The surface that this nanobody covers on the FAD-binding FR-type domain of NADH-cytochrome b5 reductase 2 from Candida glabrata runs across several strands and their neighbouring loops to the start of a short helix. The strands expose leucine, isoleucine and proline side chains, while an arginine and a lysine lie toward the helix.

Target sequence: RKWIDLELEKIIEESHDTKRFFFKLPTDDSVSGLTLASAVLTKFMTPKGNPVIRPYTPVSDLSEKGYIEFVIKHYEGGKMTDHLFQLKPKDTLAFQGPIPKWQWK

Starting nanobody: QLQLVESGGGLVQPGGSLRLSCEASGFISDDSTSYWYRQAPGKQRELVAFIYDEDNLDYADSVKGRFTISRDNAKNTVYLQMNSLRPEDTAIYYCAKTDVRDDRGPDYWGKGTPVTVSS

Every statement about binding here rests on computation rather than experiment, as does every structure. Residues are numbered sequentially along each chain, not by an antibody scheme. Each variant is made from the best design so far, called the template, and compared with it.

Y52P/D99G/V100L decreases predicted affinity. In the template, Tyr52 of CDR2 rests against target Leu41, while in CDR3 Val100 lies on target Ile53 and Asp99 grazes target Arg54. The variant cannot be placed on the target with confidence, so its new contacts are unknown. Proline restricts the backbone and glycine loosens it, so either could disturb a loop, but the three effects cannot be separated.

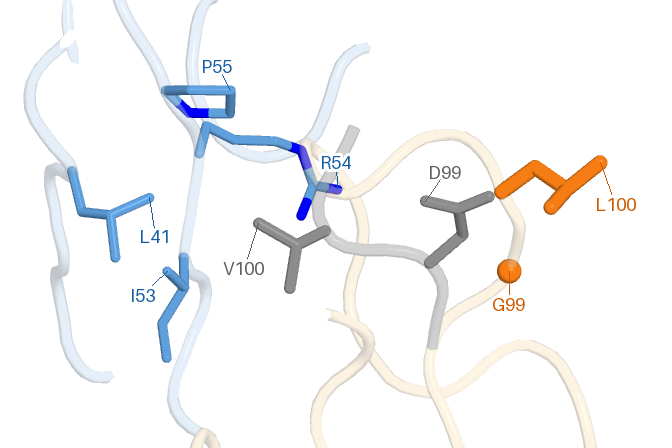
V100L and D99G overlaid on the template's pose near target Leu41, Ile53, Arg54 and Pro55, with old side chains in gray, new ones in orange and target residues in blue. Dashes in these pictures mark polar contacts in a single prediction; the text follows the consensus of the predictions, so the two can differ.

With D103P, the nanobody is predicted to bind more weakly. Asp103 in CDR3 forms a salt bridge with target Arg54 and nestles against target Gly78, Lys79 and Met80. It also hydrogen bonds to the target's backbone from Lys79 through Thr81 and to the Thr81 side chain, much as a carboxylate does when it caps the start of a helix. The variant has no reliable pose. Proline offers neither a charge nor a backbone NH, and probably cannot sustain this network.

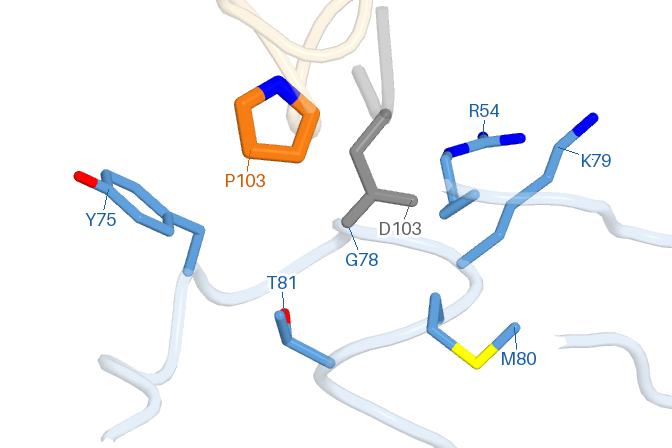
D103P beside target Arg54, Tyr75, Gly78, Lys79, Met80 and Thr81.

Computed binding goes down with Y52M/D102E/G105Y. The binder gives up the ring that covers target Leu41, and two CDR3 residues at the margin grow larger: Asp102, near target Arg54, and Gly105, near target Lys79. The modelled complex is too uncertain to show where the new side chains go or which is responsible.

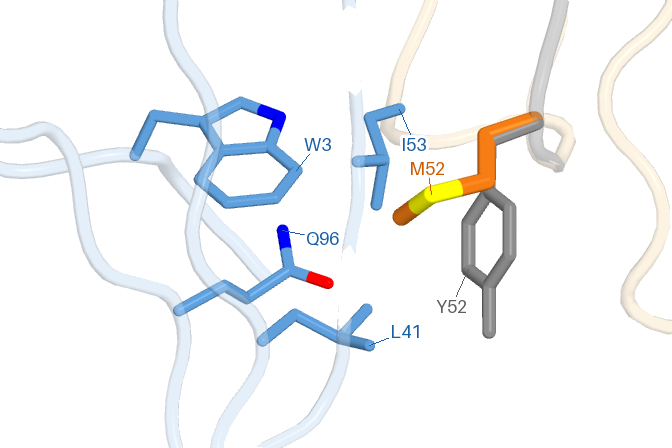
Y52M overlaid on the template's pose, with target Trp3, Leu41, Ile53 and Gln96.

Y52N on its own lowers predicted affinity. No dependable binding mode emerges once the tyrosine lying on target Leu41 is replaced. Asparagine is short and polar, so a reasonable inference is that it cannot cover this hydrophobic spot as a broad aromatic ring does.

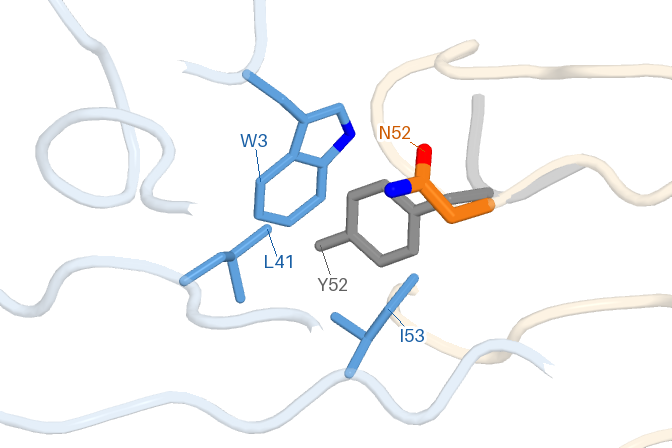
Y52N superimposed on the template's pose near target Trp3, Leu41 and Ile53.

For F50L/V100Y/R101W, predicted affinity is lower. All three original residues lie on the target's strands: Phe50 of CDR2 on Pro51, and Val100 and Arg101 of CDR3 on Ile53 and Pro55 respectively. The variant's placement is unresolved. Two large rings may crowd CDR3, or the smaller leucine may leave a gap, but neither explanation is tested separately.

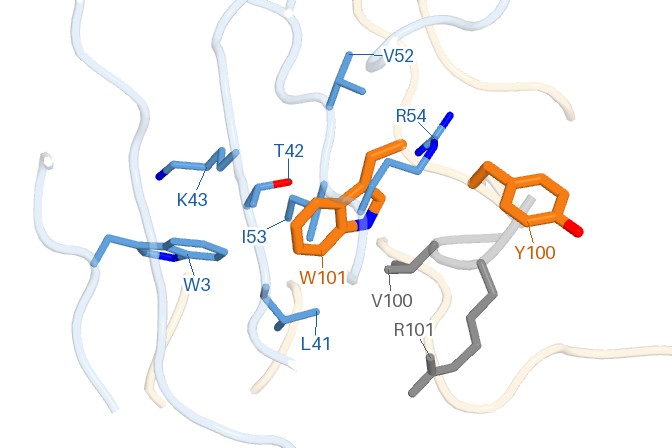
R101W and V100Y laid onto the template's pose, with target residues including Leu41, Lys43, Ile53 and Arg54.

With T98E, predicted affinity increases greatly. Thr98 in CDR3 only brushes target Lys79, whereas glutamate forms salt bridges with both target Arg54 and Lys79. Its length and negative charge appear to suit this basic pair in the present background. Nearby, binder Val100 gains contact with target Pro55, and binder Asp103 settles against target Thr81, suggesting that the loop as a whole sits more snugly. This variant becomes the template.

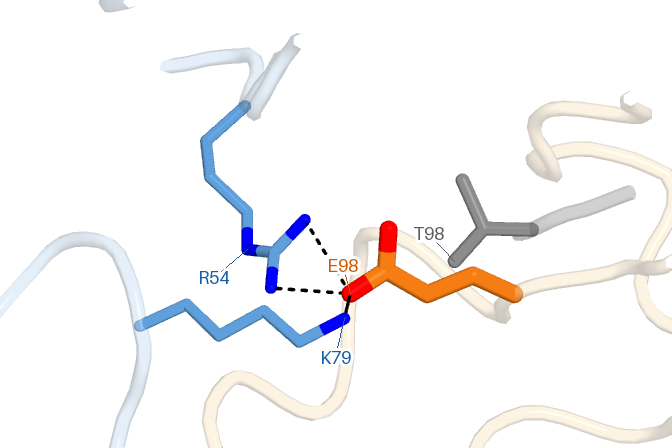
T98E with target Arg54 and Lys79.

The Y52I variant is predicted to bind much more weakly. The tyrosine's contact with target Leu41 gives way to a complex that cannot be modelled with confidence. Isoleucine is hydrophobic, yet like asparagine it does not replace tyrosine, which suggests that the position depends on the reach and flat shape of the ring, and possibly on its hydroxyl.

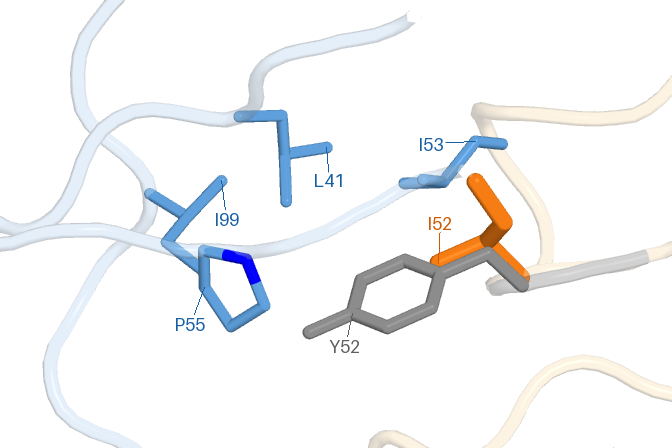
Y52I overlaid on the template's pose beside target Leu41, Ile53, Pro55 and Ile99.

D102E decreases predicted affinity. Aspartate and glutamate both make only glancing contact with target Arg54, but the neighbouring binder residue, Asp103, loses its packing against target Lys79. The contacts at position 102 do not explain the result, though an indirect effect on the seating of CDR3 is plausible.

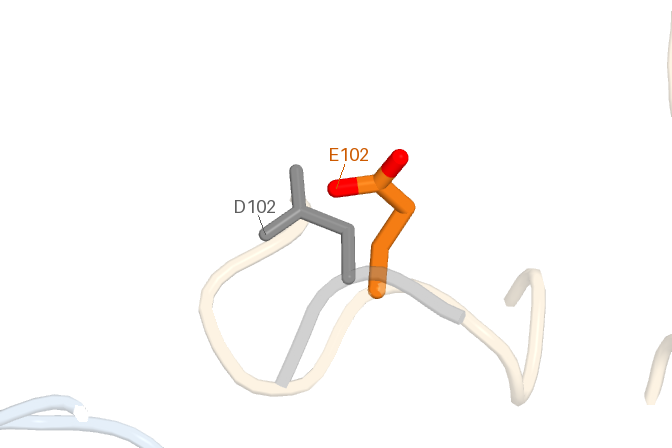
D102E, with no target residue close enough to be drawn.

D31E leaves computed binding about the same. Asp31 in CDR1 just reaches target Pro55, and glutamate finds no consistent partner. This peripheral position seems to contribute little with either acid, and the template keeps aspartate.

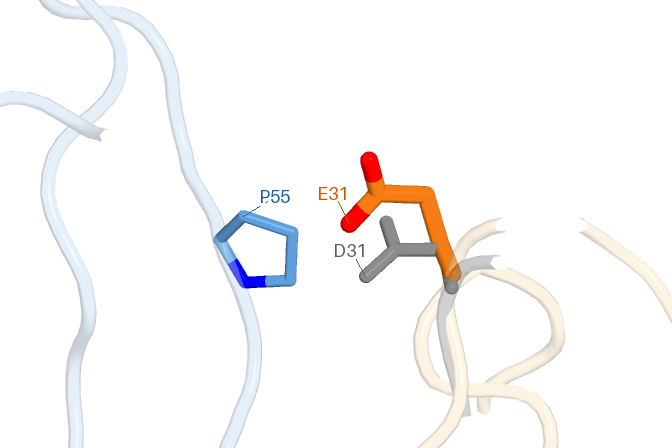
D31E near target Pro55.

Predicted affinity is essentially unchanged by D55T. Asp55 in CDR2 skims target Gln96, and threonine lightly touches both that residue and target Arg1. The negative charge appears dispensable here, but the substitution is not carried forward.

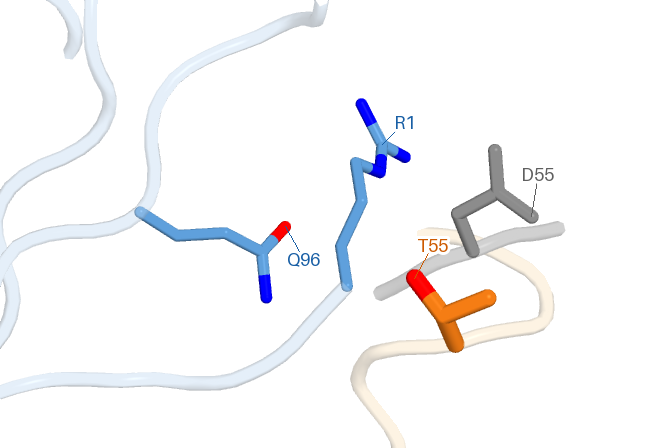
D55T with target Arg1 and Gln96.

With F50V/D102P/R104G, computed binding goes down sharply. In the template, Phe50 covers target Pro51 and Ile53, and Asp102 grazes target Arg54. Arg104 of CDR3 lies along target Tyr75 and Gly78 and hydrogen bonds to the backbone of target Glu76. The variant yields no trustworthy pose. It removes two large contacting side chains and flanks binder Asp103 with proline and glycine, so lost packing and an altered loop shape are both possible causes.

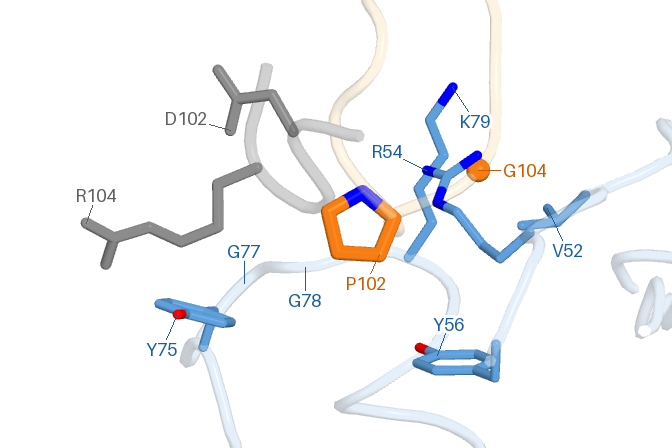
R104G and D102P laid onto the template's pose, with target residues including Arg54, Tyr75, Gly78 and Lys79.

D103G makes predicted affinity much lower. Glycine has no side chain to pair with target Arg54 or to accept hydrogen bonds from the target helix at Lys79, Met80 and Thr81, and the variant's position on the target is uncertain. Since rigid proline and flexible glycine both fare poorly, the missing carboxylate is the likeliest common cause.

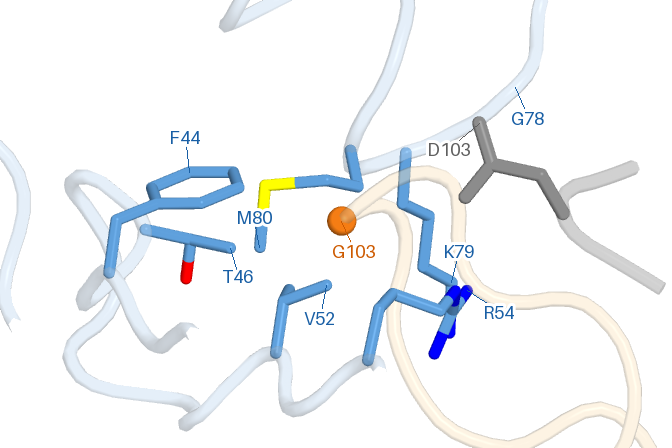
D103G superimposed on the template's pose, with target residues including Arg54, Gly78, Lys79 and Met80.

The N56Y variant is predicted to bind more weakly. Asn56 in CDR2 hydrogen bonds to target Gln96. Tyrosine spreads over the target's Arg1, Leu41 and the stretch from Gln96 to Ile99, hydrogen bonding to Arg1 and the Pro98 backbone. However, the pose shifts: binder Phe50 leaves target Pro51 for Trp3, and framework Tyr37 loses its hydrogen bond to target Asn50. Accommodating the ring may cost more than its local contacts return.

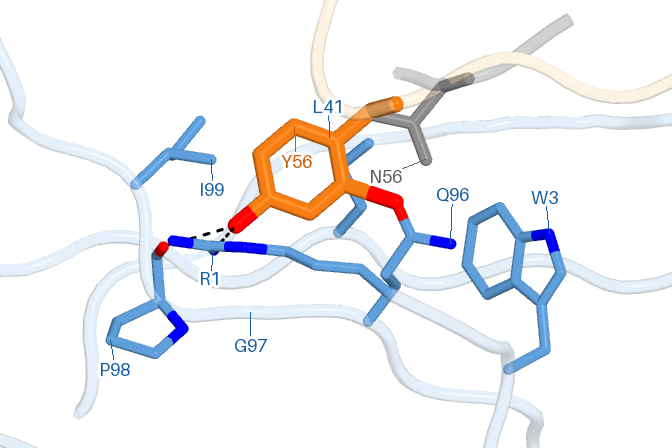
N56Y among target Arg1, Trp3, Leu41, Gln96, Gly97, Pro98 and Ile99.

The T33I/N56M/D107V variant is predicted to bind more tightly. In CDR1, Ile33 presses against target Ile53, which threonine hardly reaches. Binder Met56 trades the hydrogen bond to target Gln96 for nonpolar contact with target Ala39, Val40 and Leu41. In CDR3, Val107 gives up the aspartate's salt bridge and only brushes target Lys79.

The pose shifts here too. Binder Phe50 moves from target Pro51 onto Trp3 and Leu41, and binder Tyr52 gains target Pro55, while the binder's Tyr35 loses its packing with target Pro51 and its Tyr37 the hydrogen bond to target Asn50. Some of these changes also accompany N56Y, so movement alone is an unlikely explanation. Fuller coverage of the hydrophobic strands may be the reason, though no single substitution can take the credit. All three enter the template.

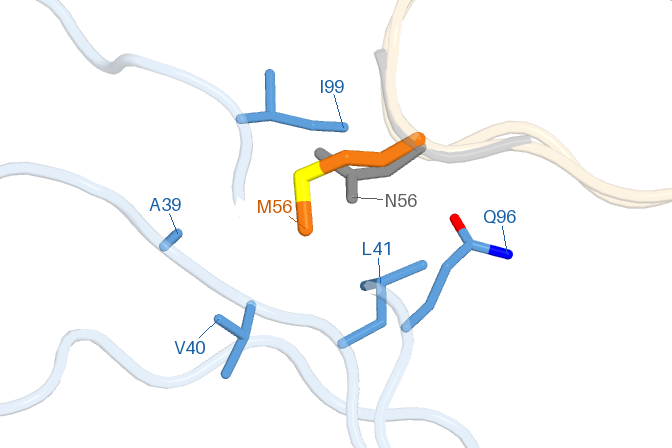
N56M with the old binder laid onto the new pose, beside target Ala39, Val40, Leu41, Gln96 and Ile99.

Predicted affinity decreases steeply with Y52L/L57M/D103Y. Binder Leu52 meets target Trp102 instead of Leu41 and Pro55, and Met57 in CDR2 loses the backbone hydrogen bond that Leu57 makes to target Gln96. Binder Tyr103 leans on target Tyr75, abandoning Arg54 and the helix. The binder's Met56 and Arg104 also lose packing, and a new salt bridge from binder Asp30 to target Lys105 evidently does not compensate. The result agrees with the single substitutions at positions 52 and 103.

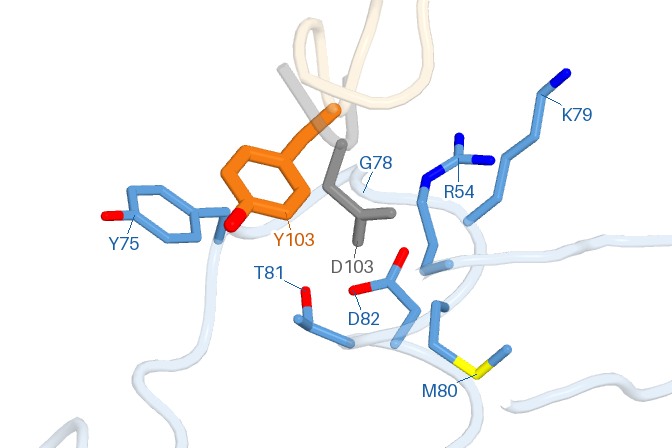
D103Y with target Arg54, Tyr75 and Gly78 through Asp82.

D55G has little effect on computed binding. In the current template, Asp55 touches target Ile99 and hydrogen bonds through its backbone to target Arg1, whereas glycine only skims target Arg1 and Gln96. Binder Met56 loses target Ala39 as binder Asp103 gains target Tyr75. As with threonine, the side chain at position 55 seems to matter little, and the template stays as it is.

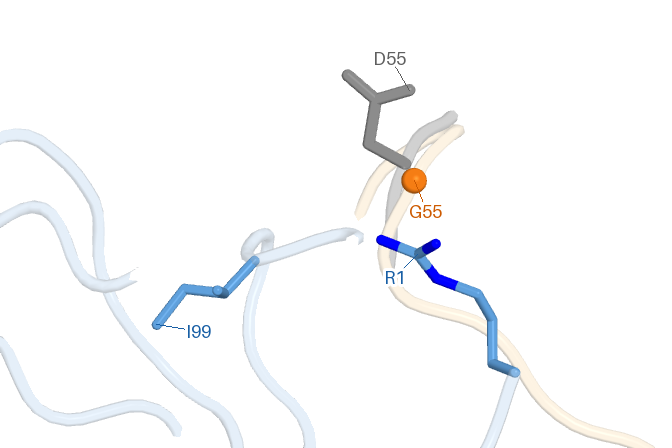
D55G near target Arg1 and Ile99.

With R104H, predicted affinity holds roughly steady. The arginine lies against target Tyr75, while histidine makes only faint contact with target Glu76 and Gly78. Other CDR3 residues may make up the difference, since Asp102 and Asp103 now meet target Tyr75 and Val100 reaches target Arg54. The template retains arginine.

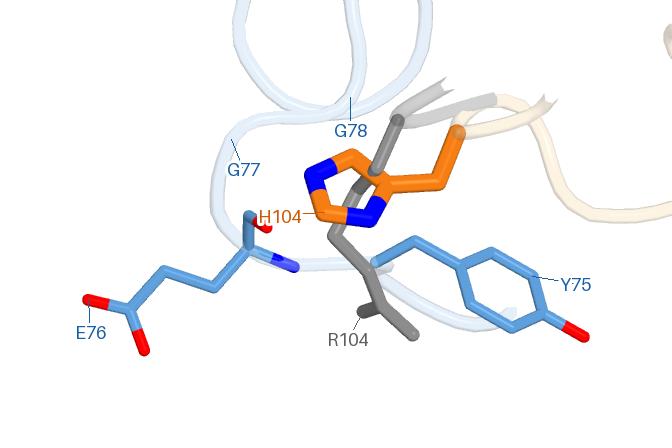
R104H beside target Tyr75, Glu76, Gly77 and Gly78.

For F50V/Y52F/L57Q, predicted affinity is far lower. Binder Phe50 spans target Trp3, Leu41 and Ile53, but valine keeps only a slight touch on Ile53. In a shifted pose, binder Phe52 retains target Leu41 and exchanges Pro55 for Ile99 and Trp102, while binder Gln57 loses the hydrogen bond to target Gln96. Binder Met56 leaves target Ala39 and Val40, although binder Asp58 gains a salt bridge with target Lys43. Losing the ring at position 50 is a plausible cause, but the tyrosine hydroxyl and Leu57 may also matter.

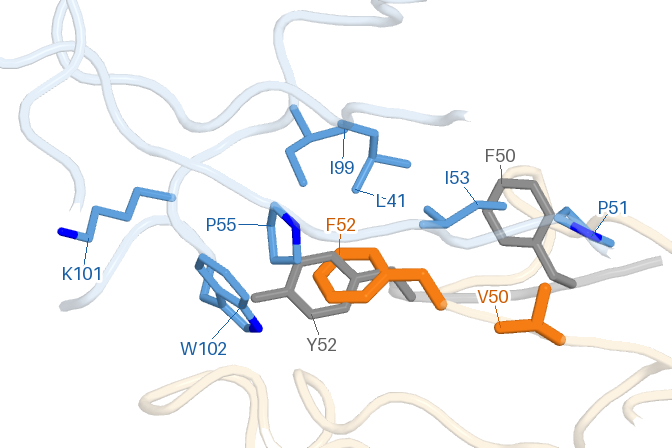
Y52F and F50V with target residues including Leu41, Ile53, Pro55, Ile99 and Trp102.

S32D/M56G/E98T leaves predicted affinity about the same. Position 32 in CDR1 has no stable target contact before or after. Binder Gly56 gives up methionine's packing against target Ala39, Val40 and Leu41, and binder Thr98 loses the salt bridges to target Arg54 and Lys79. Binder Asp103 also stops packing against that lysine. The contacts do not explain why these losses cost so little, especially given the earlier effect of T98E, whose value may depend on the surrounding sequence. The variant is not adopted.

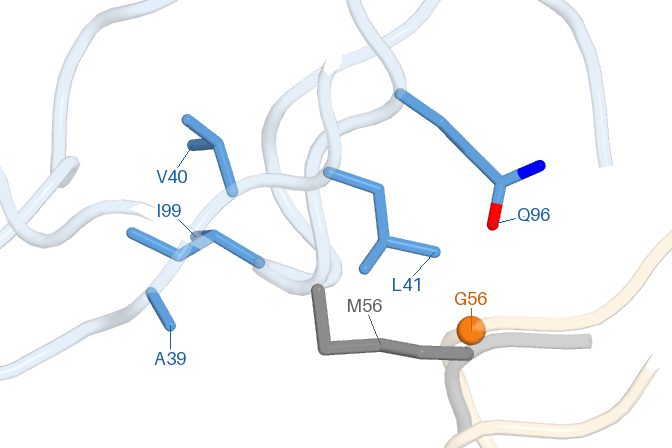
M56G with target Ala39, Val40, Leu41, Gln96 and Ile99.

The best design overall carries T33I/N56M/T98E/D107V. Its interface is modelled with confidence, and it is predicted to bind much more tightly than the starting nanobody.

Final sequence: QLQLVESGGGLVQPGGSLRLSCEASGFISDDSISYWYRQAPGKQRELVAFIYDEDMLDYADSVKGRFTISRDNAKNTVYLQMNSLRPEDTAIYYCAKEDVRDDRGPVYWGKGTPVTVSS

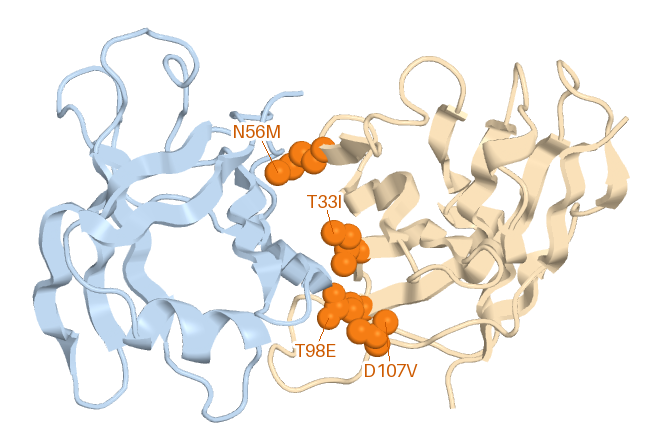
The whole final complex, with the target in pale blue, the binder in pale orange and the side chains that differ from the start as orange spheres.

The predictions favor a binder that brings acidic side chains to the target's basic patch and hydrophobic ones to its strands. The clearest preferences are for aspartate at binder position 103, linking target Arg54 to the start of the helix, and tyrosine at 52, over target Leu41 and Pro55. Phenylalanine at 50 is also worth keeping, although its replacements appear only alongside other substitutions. Glutamate at 98, facing target Arg54 and Lys79, gives the only isolated gain in predicted affinity, and Ile33 and Met56 are favored as part of a set with Val107. Neither Glu98 nor Met56 appears indispensable in that later background.

Binder positions 31, 55 and 104 tolerate the single substitutions tried without benefit. The predictions argue against removing the carboxylate at 103, shrinking the aromatic residues at 50 and 52, placing tyrosine at 56, or lengthening Asp102 even to glutamate.